Biochemist: What surface does this binder cover?

Structural biologist: The target is the plasmid maintenance system killer protein from Coriobacteriaceae, possibly just one domain of it. The surface in question is a patch of strands, loops and helix drawn from both ends of its chain. Every structure and binding effect we discuss is computed, not measured.

Biochemist: The target sequence is: MEILYANGRVKKICTSEKAAHKLFGGDDWLVKALHAKIQALDAAVSLRDILLQPSFHLHPLKNKGRSKLKGYYAIDVKGRSNAWRITLQPLDDNQEPFACTNIDEIAGVVRVVQIEQVSKHYG

The starting minibinder is: SKEELEEKYEALTVKIAEMREIVGEIREIAEKKGKKAQEKLQEPRDLFQKIREVVVEGDVEEEIKKILKLMQEFQKAVDKFLASQ

Backbone model:
Amino acid sequence: MEILYANGRVKKICTSEKAAHKLFGGDDWLVKALHAKIQALDAAVSLRDILLQPSFHLHPLKNKGRSKLKGYYAIDVKGRSNAWRITLQPLDDNQEPFACTNIDEIAGVVRVVQIEQVSKHYG
Amino acid sequence: SKEELEEKYEALTVKIAEMREIVGEIREIAEKKGKKAQEKLQEPRDLFQKIREVVVEGDVEEEIKKILKLMQEFQKAVDKFLASQ
């Protein structure tokens, strides 16, 4: 899939070992796990390939700190017991949000995702 | 400082996310109105893409005045679209 980034900082974290290493406090296994997930996103034909992979744990986000998170999803960086998540937004072929927020309806036609942030999941 | 720059960067990212949602909303309006309305989306779409390119690929600190000017032009383009519907 085509991968877009919310800003240049997020792009550096997802594409540079140095930036990811700084974010993860020197944890090289988290760096490798993050970049493996980014590589899998890049290689996927559509978001459905990610939805069908249980290890990603693709799931919707609801009102996590900001009302703008409608239509946003998270995947695990390393695993469900690890706190780190990749937040992403499915985008259409015009790089605009889908009106429908049901992942089962849109996943097969999602060819573009924007990575919004890499952050710890709380709670 | 780096902390001040990061705060400005996050605020800008939030505003850009809001602008992308606005583009999605006016597109839904234009789809209901027809091709003439859809052609009027090109200006706000182009302005949004210029802003995004500067924030992702450019030097945000050096180009902040350009970004803010483009955001004002984006808002004007959105208002112009809405007024024409």

For the first step, I'm deciding whether to order G24A+R52K+V55H. Is it predicted to bind better or worse than the start?

Structural biologist: Worse. G24 is in binder helix 1, and R52 and V55 are in helix 2. Neither design has a dependable placement on the target, so contacts can't explain the drop.

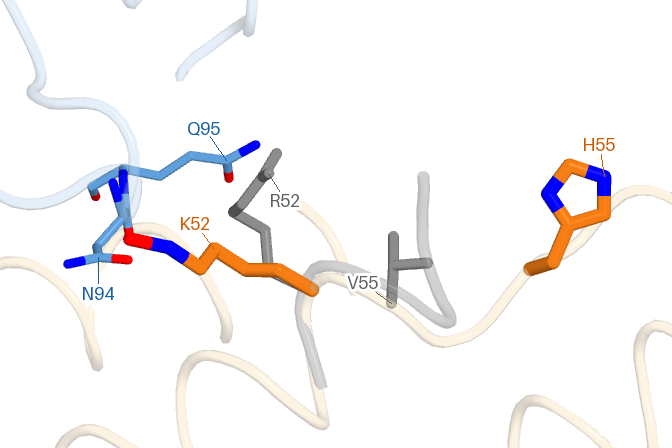
R52K+V55H near target N94 and Q95, with the old binder laid onto the new pose; old side chains are gray, new ones orange and target residues blue. In every panel, a dashed line is a polar contact in that particular model; the description keeps to bonds found in a majority of the models.

Biochemist: In what direction would Y9N+Q72P move binding?

Structural biologist: Downward, by prediction, with the pose still uncertain. Proline could disturb helix 3, but its effect can't be separated from losing the aromatic ring in helix 1.

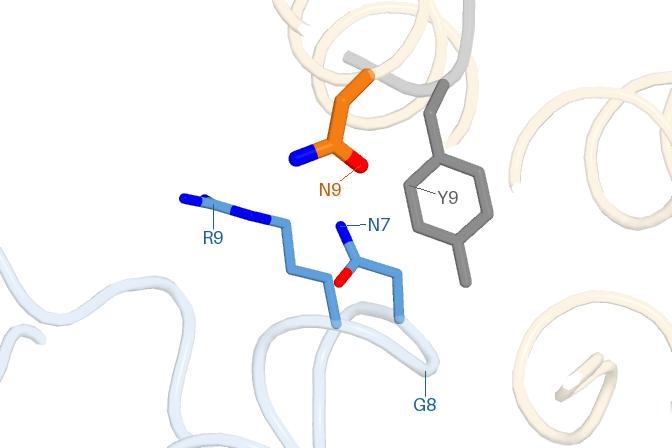
Y9N with target N7, G8 and R9.

Biochemist: Does R27A+R52K+V55H undermine the running best?

Structural biologist: Yes, predicted binding falls. The helix 2 pair now accompanies removal of a helix 1 arginine, and no reliable interface appears.

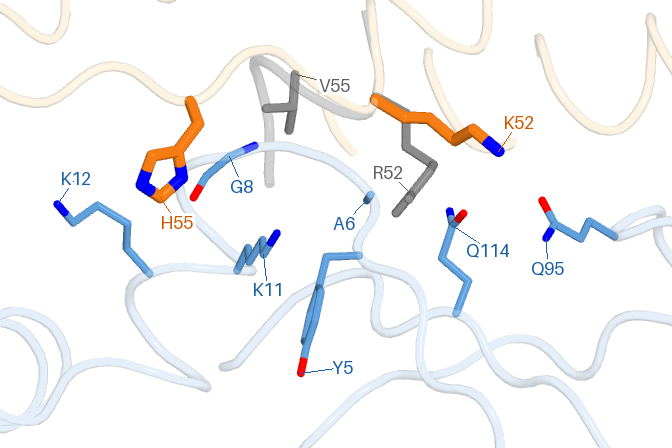
V55H+R52K near target Y5, K11 and Q95, with the old binder laid onto the new pose.

Biochemist: Would V23L+G24A+R52K be a better or worse order?

Structural biologist: Worse, as modelled. Adding nonpolar bulk to helix 1 while swapping arginine for lysine leaves the docking unresolved.

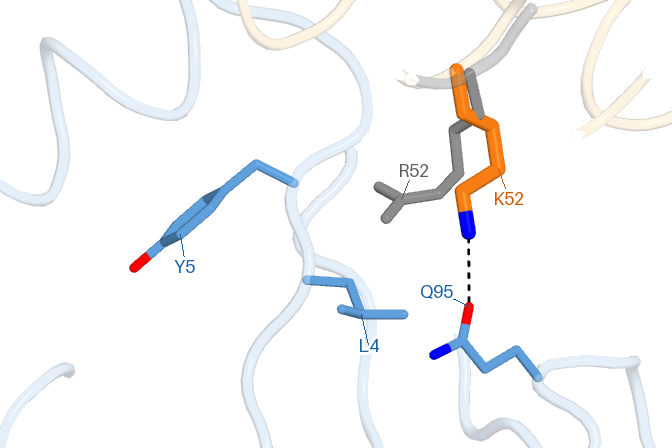
R52K with target L4, Y5 and Q95.

Biochemist: Which way does Y9E+A17G+R27L take binding?

Structural biologist: Down, in the prediction. Glycine may loosen helix 1, which also becomes more negative, but there are no trustworthy contacts to interpret.

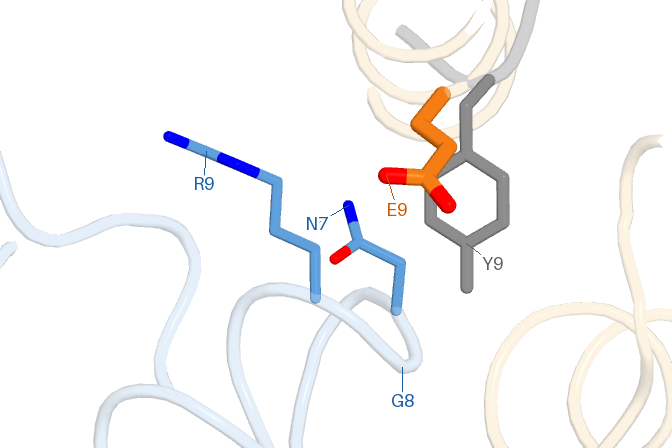
Y9E with target N7, G8 and R9.

Biochemist: Does K2E+E57D set the running best back?

Structural biologist: Yes, computed binding weakens. One mutation reverses a charge in helix 1 and the other shortens an acid in helix 2. The placement remains unclear.

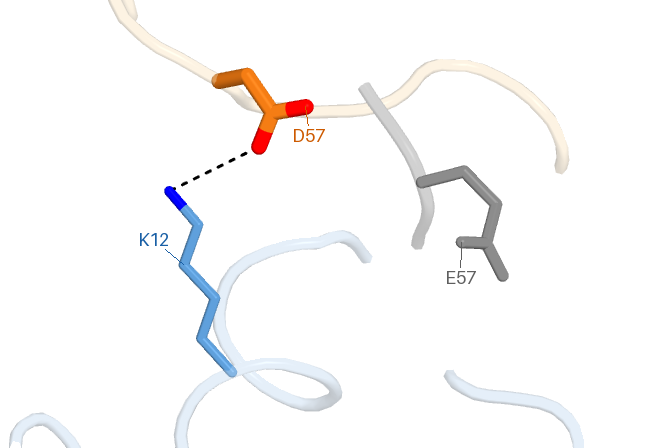
E57D near target K12, with the old binder laid onto the new pose.

Biochemist: Should I expect better or worse binding from V14A+R27A?

Structural biologist: Expect worse. Trimming these helix 1 side chains yields no convincing pose, and the start remains the running best.

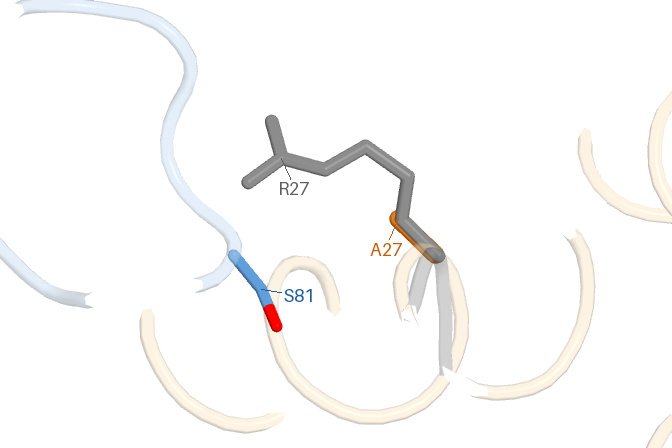
R27A near target S81, with the old binder laid onto the new pose.

Biochemist: Where, if anywhere, would Y9N+V55H move binding?

Structural biologist: Sharply upward, by prediction, making it the running best. A defined pose emerges: binder H55 rests against target N7, and binder N9 grazes target N7 and R9. Polar side chains plausibly suit this polar patch. Each mutation lost earlier with other partners, so neither gets sole credit.

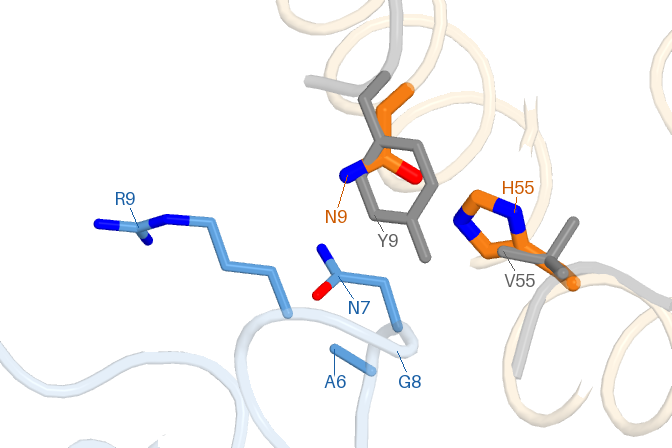
Y9N+V55H with target A6, N7, G8 and R9.

Biochemist: Does R20L+R27H+V56Y undermine that?

Structural biologist: Yes, predicted binding drops heavily. Binder R20 lay against target L91 and P97 and hydrogen-bonded to Q114 and the Q95 backbone. Binder R27 formed salt bridges with target D92 and E96, while binder V56 met target N7 and K11.

The variant docks differently, with L20 near target L51, H27 at target E105 and Y56 by target H57. Losing the arginines' reach and charge may release the original site.

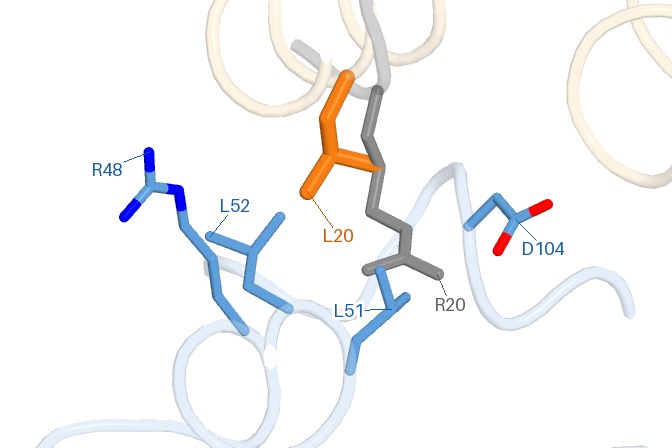
R20L with target R48, L51, L52 and D104, the old binder laid onto the new pose.

Biochemist: Is V14I+R27K+E57M a better or worse purchase?

Structural biologist: Worse, computationally. Binder K27 keeps the salt bridges but loses arginine's hydrogen bond to the target P97 backbone. Binder M57 gives up E57's salt bridge with target K11. Those losses seem to outweigh I14's new contact with target R66.

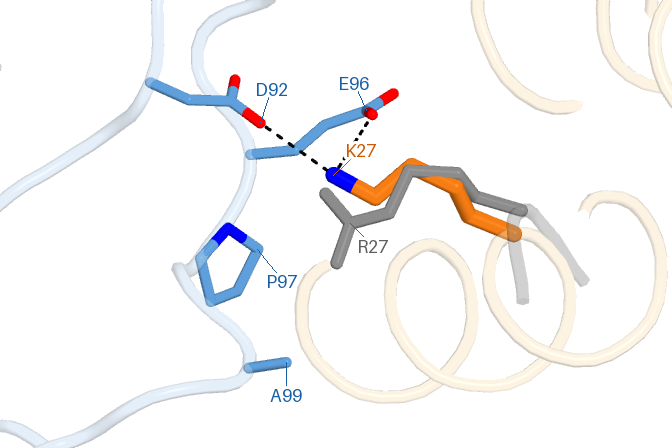
R27K with target D92, E96, P97 and A99.

Biochemist: In what direction does A17T+E21L+R27Q push binding?

Structural biologist: Steeply down in the model, and the pose becomes unreliable. Binder A17 only brushed target Y72, and E21 had no lasting contact. That makes R27 the likeliest loss, since neutral glutamine cannot form its salt bridges.

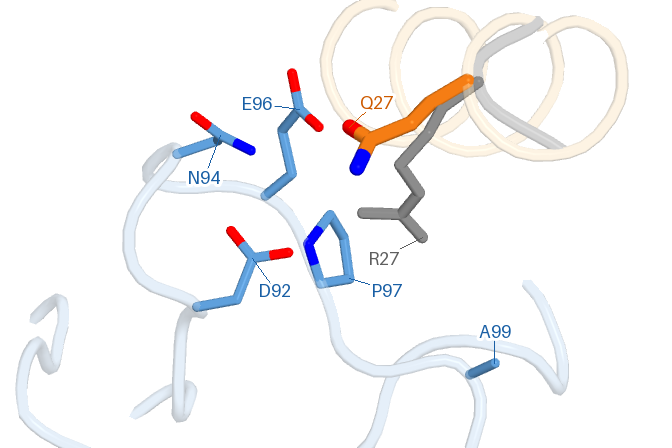
R27Q near target D92, E96 and P97, with the variant laid onto the earlier design's pose.

Biochemist: Does G24A+K65P erode what the running best does well?

Structural biologist: No, it's predicted to build on it, and we keep both. Binder A24 reaches target P97, where glycine had no steady contact, so a methyl group may fill a small gap. Position 65, in helix 3, stays off the interface, and its share is unknown.

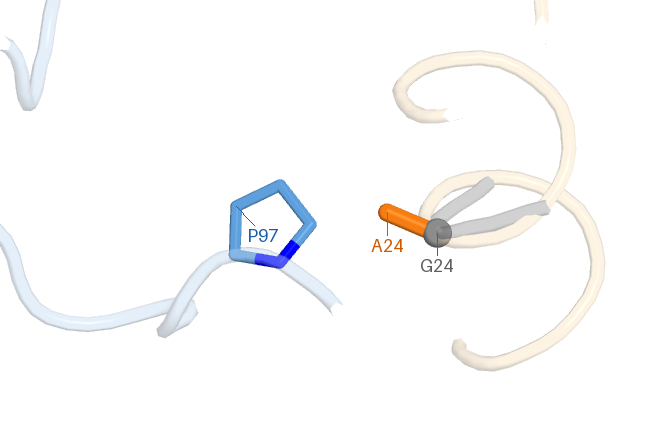
G24A with target P97.

Biochemist: If I order V23L+R27A, is binding better or worse?

Structural biologist: Much worse, by prediction. Binder L23 touches target E96 as valine did, and binder R52 gains a hydrogen bond to the target Y5 backbone. But A27 only skims E96, losing the salt bridges and the P97 backbone bond. That acidic loop appears to need a positive partner.

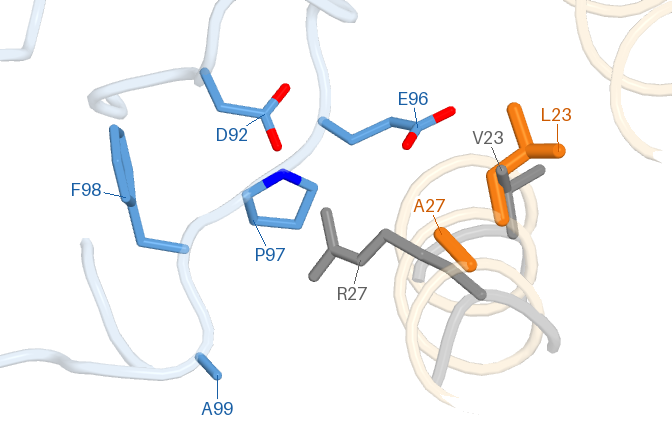
V23L+R27A with target D92, E96 and P97.

Biochemist: Which way would L47I+R52K shift things?

Structural biologist: Far downward in computed binding. Position 47 makes no steady target contact either way. Binder R52 leaned on target L4, whereas K52 hydrogen-bonds to target Q95. Binder R20 also loses target L91 and its Q95 backbone bond, so a conservative swap may unsettle a neighbour.

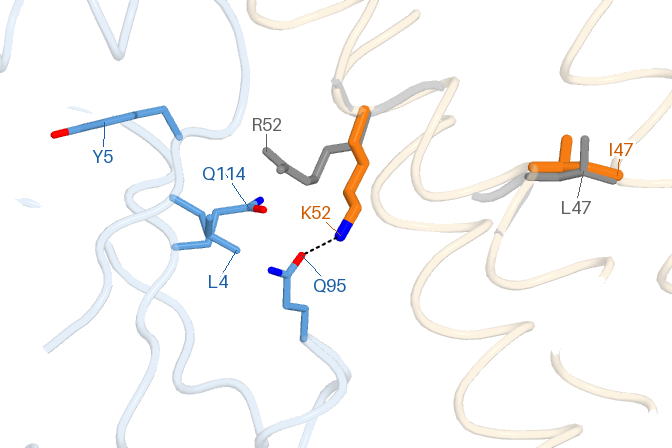
L47I+R52K with target L4, Y5, Q95 and Q114.

Biochemist: Does N9E+Q49K+L82Y undermine the running best?

Structural biologist: No, predicted binding improves, and all three carry forward. Binder E9 sits more fully against target N7. Binder K49 trades glutamine's hydrogen bond to target Q95 for packing along N94 and Q95. Binder R45 gains contact with target E96, and binder R52 bonds to the target Y5 backbone. Y82, in helix 3, stays clear. Longer side chains may fit these loops more closely, though no mutation is isolated.

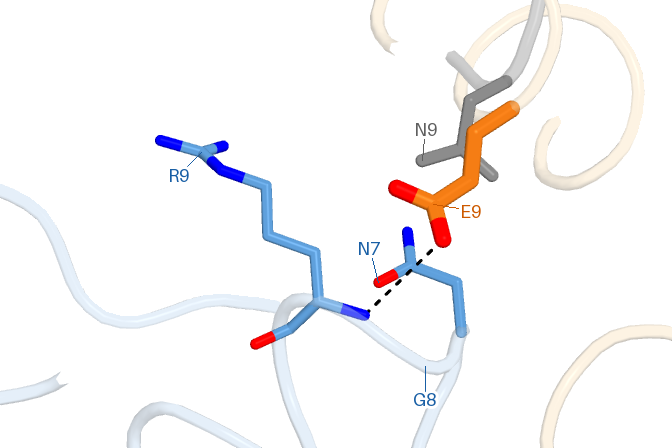
N9E with target N7, G8 and R9.

Biochemist: Would E9Y+H55I+Q72K be better or worse to order?

Structural biologist: Far worse, as predicted. Binder Y9 still meets target N7, but I55 leaves it and just grazes G8. Binder T13 loses target A6, and binder V56 loses target K11, despite a new salt bridge from binder E6 to target R9. Position 72 makes no contact. The loop around N7 seems to prefer the polar pair.

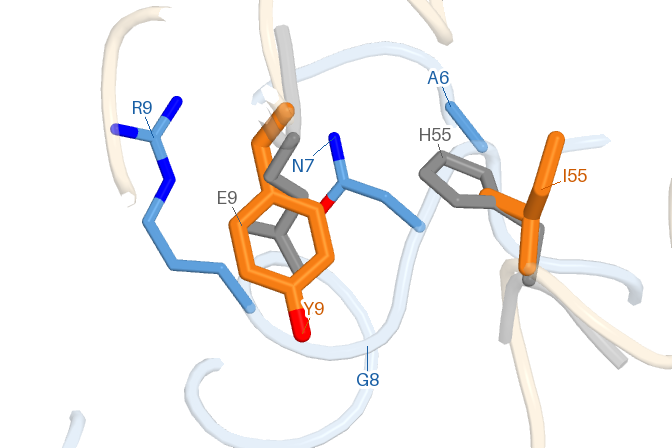
E9Y+H55I with target A6, N7, G8 and R9.

Biochemist: What direction does binding take with K2E+R45Q+V56L?

Structural biologist: Strongly downward in the prediction, with no credible pose left. Removing binder K2's repulsion with target K22 looks helpful on paper. However, Q45 cannot keep R45's salt bridge to target E96, and leucine may crowd V56's spot against target Y5, N7 and K11.

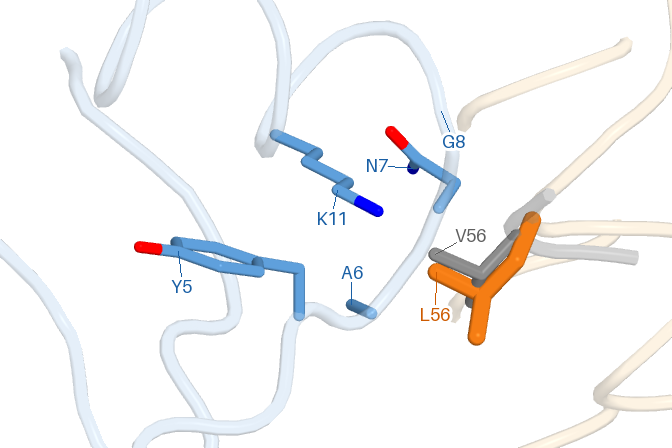
V56L with target Y5, N7 and K11.

Biochemist: Does E6L+E9Q+R20F weaken the running best?

Structural biologist: Yes, modelled binding declines. Binder F20 keeps target L91 and P97, but its ring cannot make arginine's hydrogen bonds, a plausible cost. Binder L6 loses a faint touch on target R9, and Q9 holds target N7 more loosely. Binder H55 gains a backbone bond with target G8, but T13 and A24 lose their packing.

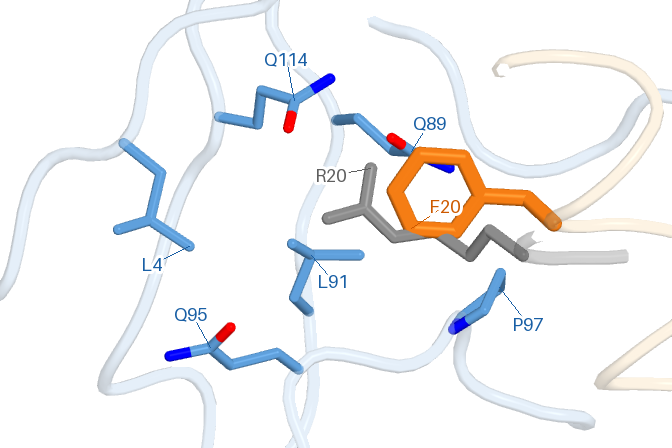
R20F with target L91, Q95, P97 and Q114.

Biochemist: And would ordering E9N+V23L+R52M get me better or worse binding?

Structural biologist: Worse, by prediction. Binder N9 only brushes target N7, while L23 stays on target E96. Binder M52 loses arginine's contact with target L4 and its bond to the Y5 backbone, which methionine's side chain cannot donate. Binder R27 and V56 also lose some packing.

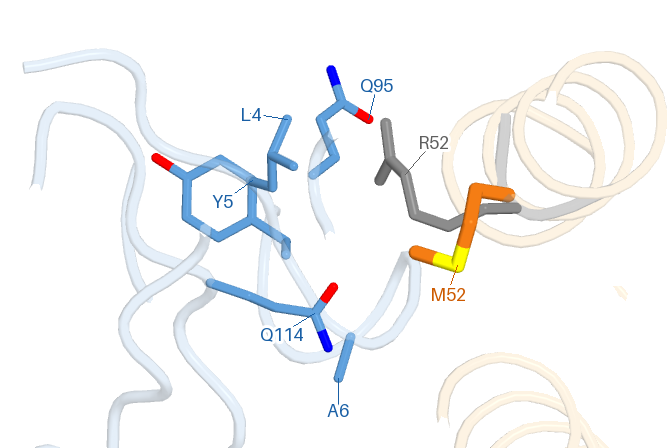
R52M with target L4, Y5, A6, Q95 and Q114.

Biochemist: Which design comes out best overall?

Structural biologist: The one carrying Y9E+G24A+Q49K+V55H+K65P+L82Y, predicted to bind far better than the start, with a confidently modelled interface. Its sequence is: SKEELEEKEEALTVKIAEMREIVAEIREIAEKKGKKAQEKLQEPRDLFKKIREVHVEGDVEEEIPKILKLMQEFQKAVDKFYASQ

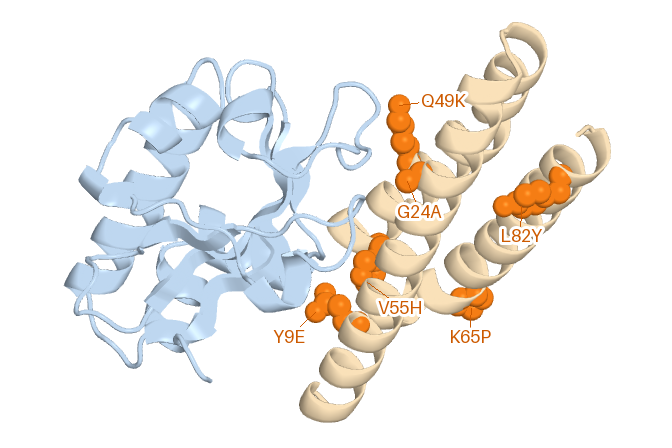
The whole final complex, with the target pale blue, the binder pale orange and side chains that differ from the start as orange spheres.

Biochemist: So what does this target want from a binder?

Structural biologist: The predictions favor arginines on helices 1 and 2. Binder R27 and R45 pair with the acidic loop holding target D92 and E96. Binder R20 combines packing on target L91 and P97 with hydrogen bonds, and binder R52 reaches the strand at target L4 and Y5.

Around target N7, they favor polar binder residues E9, T13 and H55, with compact V56 alongside and E57 facing target K11. Small A24 fits against target P97, and K49 lies along target N94 and Q95.

Avoid replacing those arginines, even with lysine at 27 or 52, enlarging V56, or making 9 and 55 both hydrophobic. These mutations all came in combinations, so each preference is an inference.